Recognition of a phage head-tail adapter protein by a nanobody

The target is a phage head-tail adapter protein from Bacillales: MNEILFFPVVTTTKDELNQVEISEDFTRQVFCEKESISQDEFFKAGQNGFKPKCVLIVHLLDYQEEQKAKYREKEYSIYRTYERDDEKIELYCEVKSGG

The starting binder is a 126-residue nanobody: QVQLVESGGGLVQAGGSLRLSCAASGRSGSFLSMGWYRQAPGKQRELVAAISNLGVTSYGDFVKGRFTISRGNAKNTVYLQMNSLSVEDTAVYYCAAVRGYSIYPYPLKESEYRYWGQGTQVTVSS

Predicted structure:
């Protein structure tokens, strides 16, 4: 793996009124690879309303079931994952507007 | 490293019922799918039932409403309730699983399951 991505780190704090505030920063760096979406995946995801852009592949132990990742300064939503037999996991990604 | 352990197989009379259990142990994490396959002597292994991380179930055509797959509260256990058994259900039943997640139903092929149990024998006598 020769590339990196960042997973969000979610922080929960309380303001001066003791109300909960949630922040999300893309600061947890892991190694990754990028692959193109297969034609079969593009078709299946499209039938379910998703517009897949890429597959990001990380080491299985680096993945903590995050629903977003940042790769080359672009934020992706992870709509599907799949554990491979080589201790890596595939993260199927789309870019959502308006998030 | 996930190990799948089946239990609940055995000998049952035709028309009877049996409940199989499969427990996953080892590294924790979400299962995209867990399910059951079976293989009778001289036949190809075939899907019996599968349940996804969304709770979506699928069944082999031969099931015809007789079997029900479910997940345990711990999400690392899957059950197969088998009712109205016939001699044609005699087979080795294998638990199968793969890790992952999907926010929409994603059907899996047999080749996409990564973990397999050793199998439990179900024998239906007439």
């Amino acid at each position: 793996m020769n590339e990196i991505l960042f997973f969000p780190v979610v922080t929960t704090t309380k303001d001066e009124l003791n109300q909960v505030e949630i922040s999300e920063d893309f600061t947890r760096q892991v190694f990754c690879e990028k692959e193109s979406i297969s034609q079969d995946e593009f078709f299946k995801a499209g039938q379910n309303g998703f517009k897949p852009k890429c597959v990001l592949i990380v080491h299985l132990l680096d993945y903590q079931e995050e629903q977003k990742a940042k790769y080359r300064e672009k934020e992706y939503s992870i709509y599907r994952t799949y554990e491979r037999d080589d201790e890596k996991i595939e993260l199927y990604c789309e870019v959502k507007s308006g998030g | 490293q996930v190990q799948l352990v089946e239990s609940g197989g055995g000998l049952v009379q035709a028309g009877g019922s049996l409940r199989l259990s499969c427990a996953a142990s080892g590294r924790s994490g979400s299962f995209l799918s867990m399910g059951w396959y079976r293989q009778a002597p001289g036949k190809q292994r075939e899907l019996v039932a599968a349940i996804s991380n969304l709770g979506v179930t699928s069944y082999g055509d031969f099931v015809k409403g007789r079997f029900t797959i479910s997940r345990g509260n711990a999400k690392n256990t899957v059950y197969l309730q088998m009712n109205s058994l016939s001699v044609e259900d005699t087979a080795v039943y294998y638990c199968a699983a793969v890790r992952g997640y999907s926010i929409y139903p994603y059907p899996l092929k047999e080749s996409e399951y990564r973990y397999w149990g050793q199998g439990t024998q179900v024998t239906v006598s007439s």

The site centres on a target strand, I78 to E83. The nanobody's third binding loop, CDR3, pairs with it through backbone hydrogen bonds and reaches a helix bearing target E41, K44, A45 and N48. Its first loop, CDR1, meets target L60 and E65. Numbering is sequential along each chain and follows no antibody scheme.

Nothing here has been assayed; structures and effects on binding are all model predictions. Each candidate is made from, and compared with, the best design so far, called the parent sequence.

The first replacement, Y104F, alters a CDR3 tyrosine that hydrogen-bonds to target E41 and rests against A45, N48, F50 and Y79. It is predicted to stabilize the complex greatly and enters the parent sequence. Phenylalanine gives up the hydrogen bond but keeps the packing. A plain ring may suit this partly nonpolar pocket, though the contacts do not explain so large a gain.

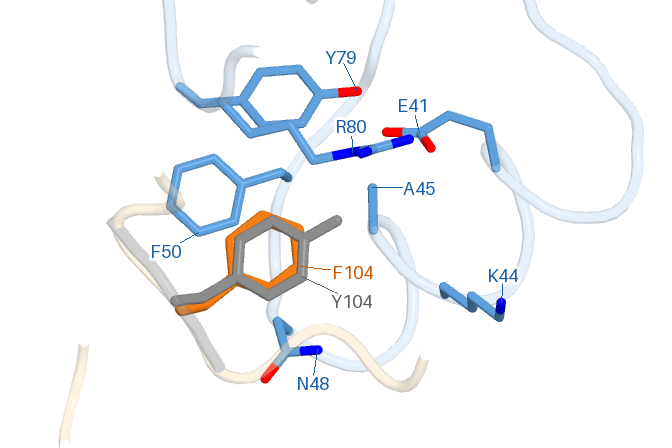
Y104F among target E41, A45, N48, F50 and Y79, with the old side chain gray, the new one orange and target residues blue. Only one of the repeated predictions is pictured each time, with dashes for its possible hydrogen bonds; a bond that most other predictions lack is treated as absent in the text.

I103K changes the neighbouring isoleucine, which lies against target F50 and Y79 and pairs with the Y79 backbone. The modelled interaction gets stronger, and the replacement is kept. Lysine preserves these contacts, while a salt bridge to target E83 passes from binder R27 to R99. Its long hydrocarbon stem plausibly does the packing, leaving the charge in water.

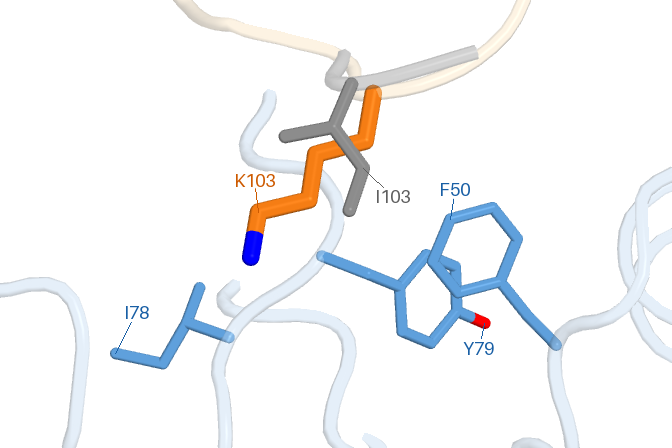
I103K beside target F50, I78 and Y79.

Y101F+F104Y alters binder Y101, which hydrogen-bonds through its backbone to target T81, and returns the hydroxyl to the ring lying on target F50 and Y79. Predicted binding is about the same, so the parent sequence stays. F101 packs along target I78 to T81 and Y104 regains target E41, but binder R99 loses its backbone pairing and salt bridge with E83. Gains and losses may cancel.

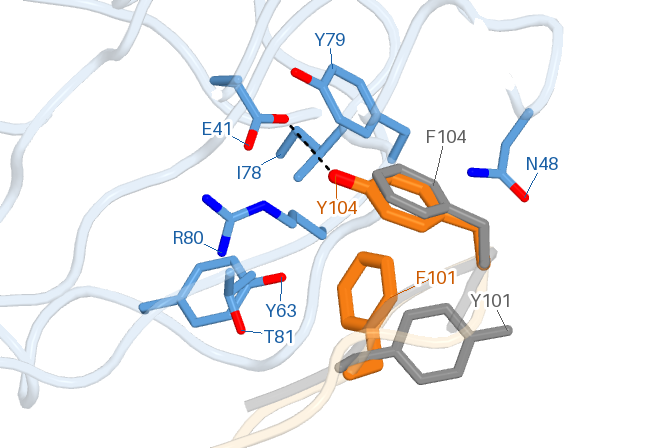
Y101F+F104Y with target E41, N48 and I78 to T81.

Y101F alone removes just the hydroxyl of the tyrosine paired with target T81. The candidate performs on a par in silico and is set aside. The backbone bonds persist and the ring settles along the target strand, suggesting that this hydroxyl is dispensable.

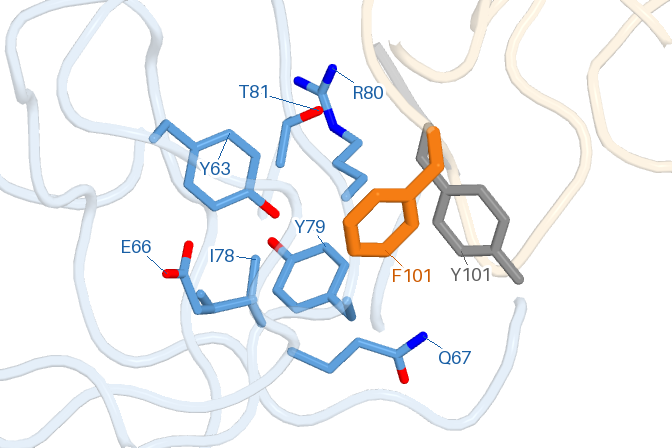
Y101F near target Y63 and I78 to T81.

R27W replaces a CDR1 arginine that has no persistent target contact in the parent sequence. The modelled interaction is essentially unchanged, and arginine stays. Tryptophan leans on target E65, an acidic loop residue that probably offers a large ring little nonpolar surface.

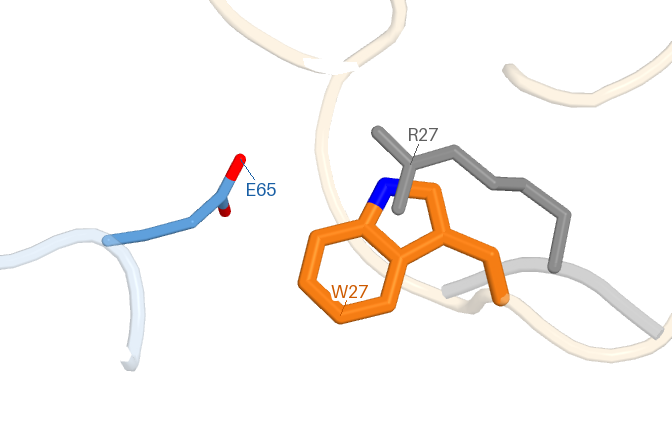
R27W next to target E65.

F104V shrinks the side chain lodged among target K44, A45, N48, F50 and Y79. It is predicted to impair binding and is dropped. Valine reaches all of these but K44, and binder Y106 loses a hydrogen bond to target R80. A short, branched side chain probably fills the pocket less well than a ring.

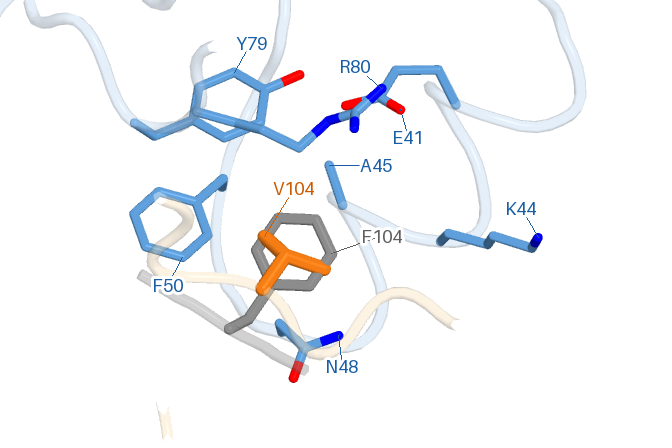
F104V among target K44, A45, N48, F50 and Y79.

G100Y+R114K changes a CDR3 glycine that only grazes target T81 and an arginine that hydrogen-bonds to target Y82 and lies against R84 and D85. The candidate underperforms by a wide margin in silico and is discarded. Y100 presses on target R80 and Y82, and K114 keeps the Y82 bond while forming a salt bridge with D85. Binder V98 loses target Y82, and binder Y106 its bond to R80. Crowding at position 100 is plausible, but this pair alone cannot apportion the loss.

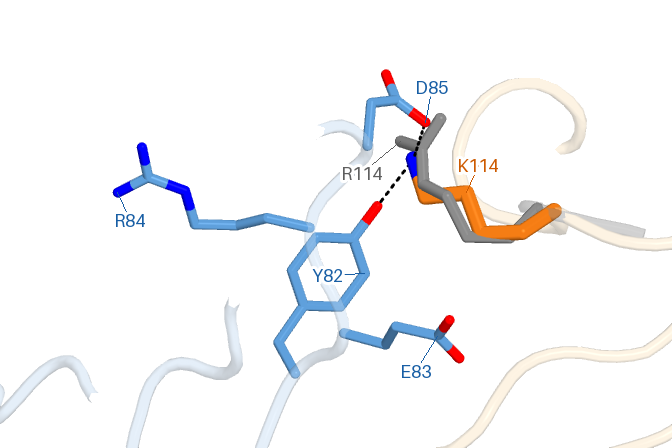
R114K with target Y82, E83, R84 and D85.

F104Y by itself restores the starting tyrosine where phenylalanine contacts the target helix, F50 and Y79. Predicted stability hardly moves, and F104 is retained. Tyrosine bonds to target E41 again, while binder Y106 loses its bonds to E41 and R80, a possible trade. The earlier advantage of phenylalanine thus appears to depend on context, since the parent sequence now carries K103.

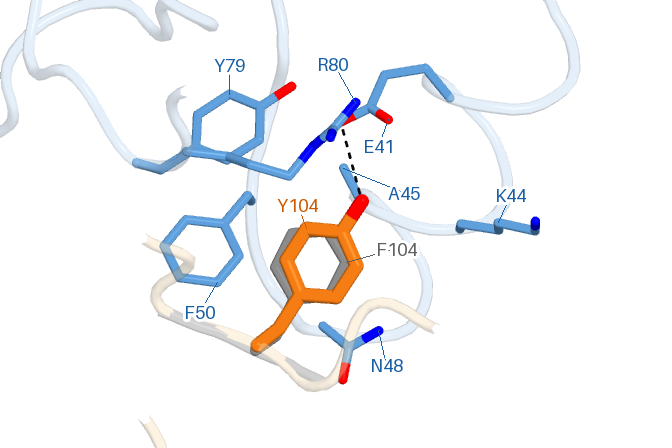
F104Y among target E41, K44, F50, Y79 and R80.

R99Y replaces the CDR3 arginine that holds target E83 by backbone pairing, packing and a salt bridge. The modelled interaction gets weaker, so the parent sequence stands. Tyrosine keeps the pairing and packing. Losing the charge may matter, although binder R27 takes over the salt bridge.

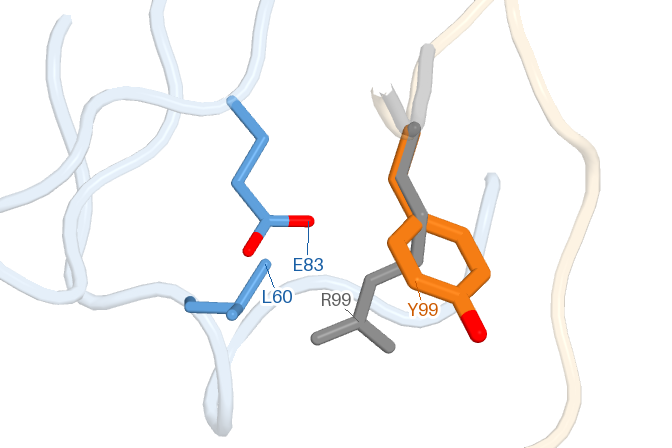
R99Y near target L60 and E83.

R99F puts phenylalanine in place of the same arginine opposite target E83. This candidate is roughly neutral in silico and is not adopted. Its contacts with E83 match those of tyrosine, and binder R27 again supplies the salt bridge. A charge at position 99 therefore seems unnecessary; the contacts leave the difference between the rings unexplained.

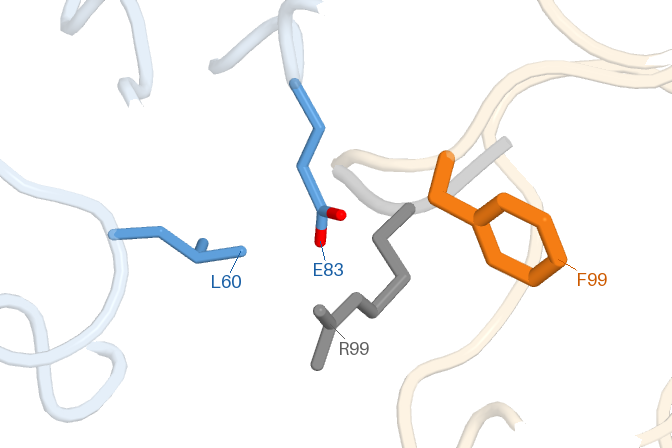
R99F near target L60 and E83.

R114K, now alone, shortens the side chain that bonds to target Y82 and touches R84 and D85. It is predicted to destabilize the complex and is left behind. Lysine packs against Y82 and gains a salt bridge with D85, but loses the hydrogen bond and the R84 contact. Arginine's broad guanidinium group apparently offers more than charge. The steeper fall with G100Y+R114K suggests that Y100 carries a further cost.

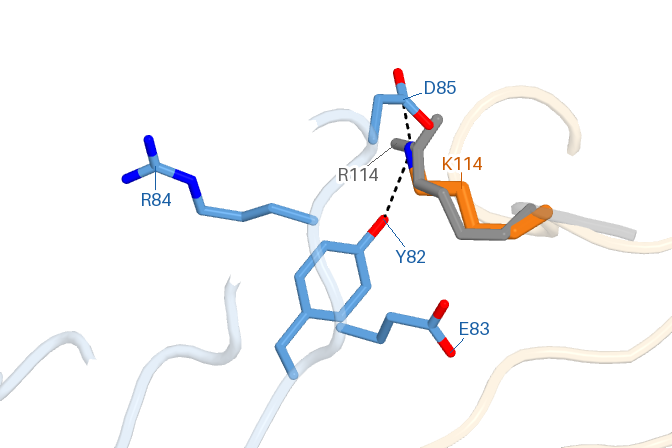
R114K beside target Y82 to D85.

V98Y+S102E alters a CDR3 valine resting on target Y82 and a serine resting on target R80. The modelled interaction gets much weaker, and neither replacement is kept. Both new side chains retain those partners, yet glutamate forms no salt bridge with R80. Binder S30, F104 and Y115 lose contacts with target E65, K44 and E83, respectively. Added bulk or charge may shift the loops, with either replacement responsible.

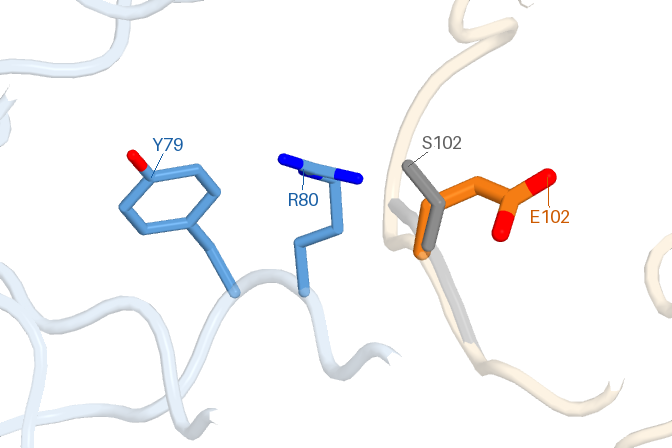
S102E beside target Y79 and R80.

S102D exchanges only the serine against target R80, this time for a shorter acid. It is predicted to impair binding severely, and serine remains. Aspartate also touches R80 without a salt bridge, and binder Y106 trades its hydrogen bond to R80 for one to target D40. Despite the nearby arginine, this position seems ill suited to a carboxylate, which may shed water without finding a partner.

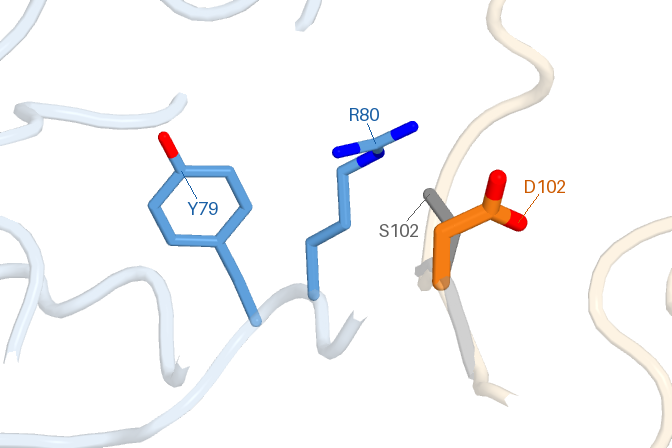
S102D beside target Y79 and R80.

S30T+R99I changes a CDR1 serine whose backbone bonds to target E65, together with the arginine salt-bridged to target E83. The candidate outperforms in silico and becomes the parent sequence. T30 keeps the backbone bond and adds a side-chain bond to E65. I99 gives up the salt bridge, keeps its packing and extends its backbone bonding with E83. Beta-branched residues favor extended backbones, which may help the strand pairing, but neither replacement can be credited separately.

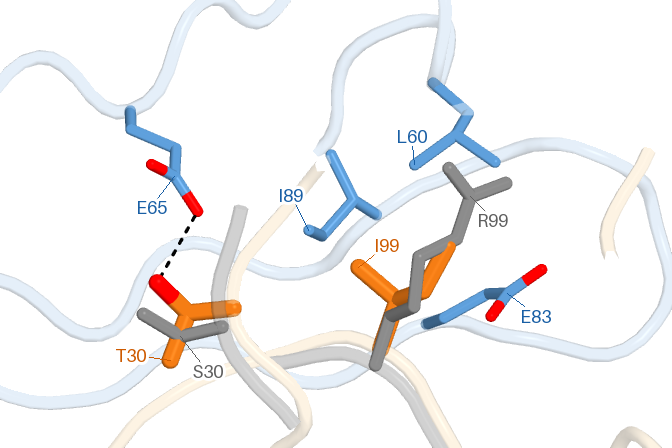
S30T+R99I with target L60, E65, E83 and I89.

L32Y enlarges a CDR1 leucine that just brushes target T81 and Y82. The replacement is predicted to destabilize the complex and is not carried forward. Tyrosine finds no lasting target contact, and binder Y106 loses its bond to target R80. Leucine may serve indirectly, by supporting CDR3.

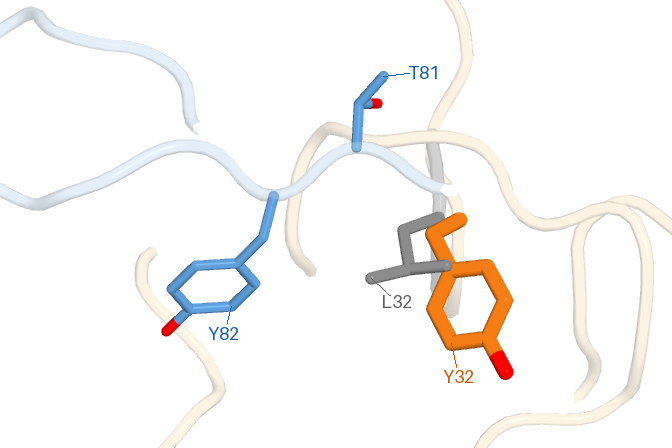
L32Y near target T81 and Y82.

Y101F returns in a parent sequence where the tyrosine hydrogen-bonds to the backbone of target I78 as well as engaging T81. Predicted binding stays about level, and tyrosine is retained. Phenylalanine keeps the T81 contacts and exchanges the I78 bond for packing against I78 and Y79, apparently an even trade.

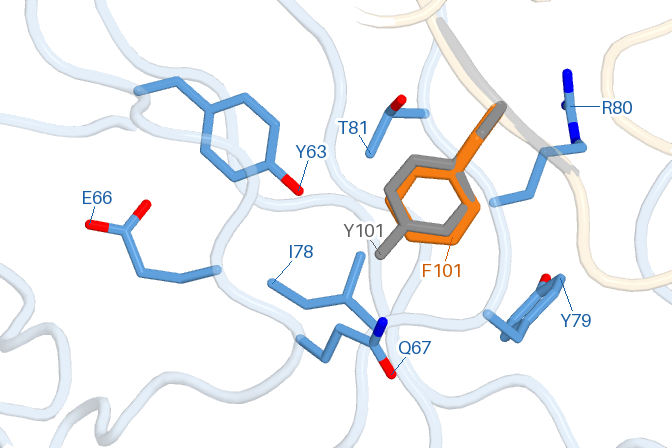
Y101F with target Y63, I78, Y79 and T81.

The best design overall carries S30T+R99I+I103K+Y104F and far outperforms the starting nanobody in silico, with a confidently predicted interface. Its sequence is: QVQLVESGGGLVQAGGSLRLSCAASGRSGTFLSMGWYRQAPGKQRELVAAISNLGVTSYGDFVKGRFTISRGNAKNTVYLQMNSLSVEDTAVYYCAAVIGYSKFPYPLKESEYRYWGQGTQVTVSS

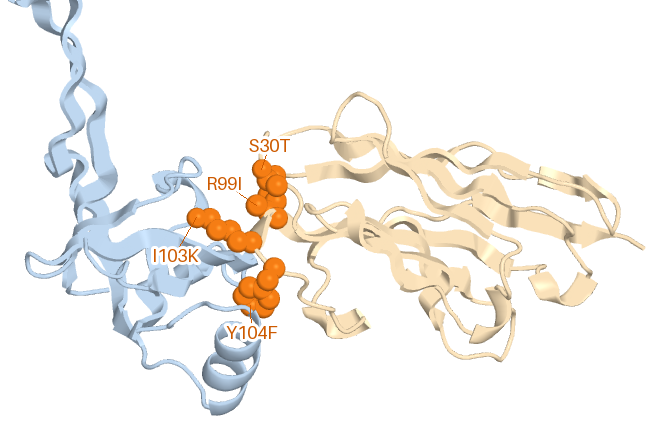
The final complex, with the target pale blue, the binder pale orange and side chains that differ from the start as orange spheres.

For this target, the predictions favor a binder whose positions 99, 101 and 103 pair backbone to backbone with target E83, T81 and Y79. Isoleucine suits 99 when accompanied by threonine at 30, which bonds to target E65. Tyrosine or phenylalanine serves at 101, and lysine is preferred to isoleucine at 103. Position 104 calls for an aromatic ring between the target helix, F50 and Y79, with phenylalanine at least as good as tyrosine.

Around this core, the predictions favor serine at binder 102 and tyrosine at 106 beside target R80, and arginine at 114 against target Y82. They disfavor an acid at 102, valine at 104, lysine at 114, tyrosine at 32 or 99, and probably bulk at 100. A nearby opposite charge on the target is not, by itself, a reliable guide to a better replacement.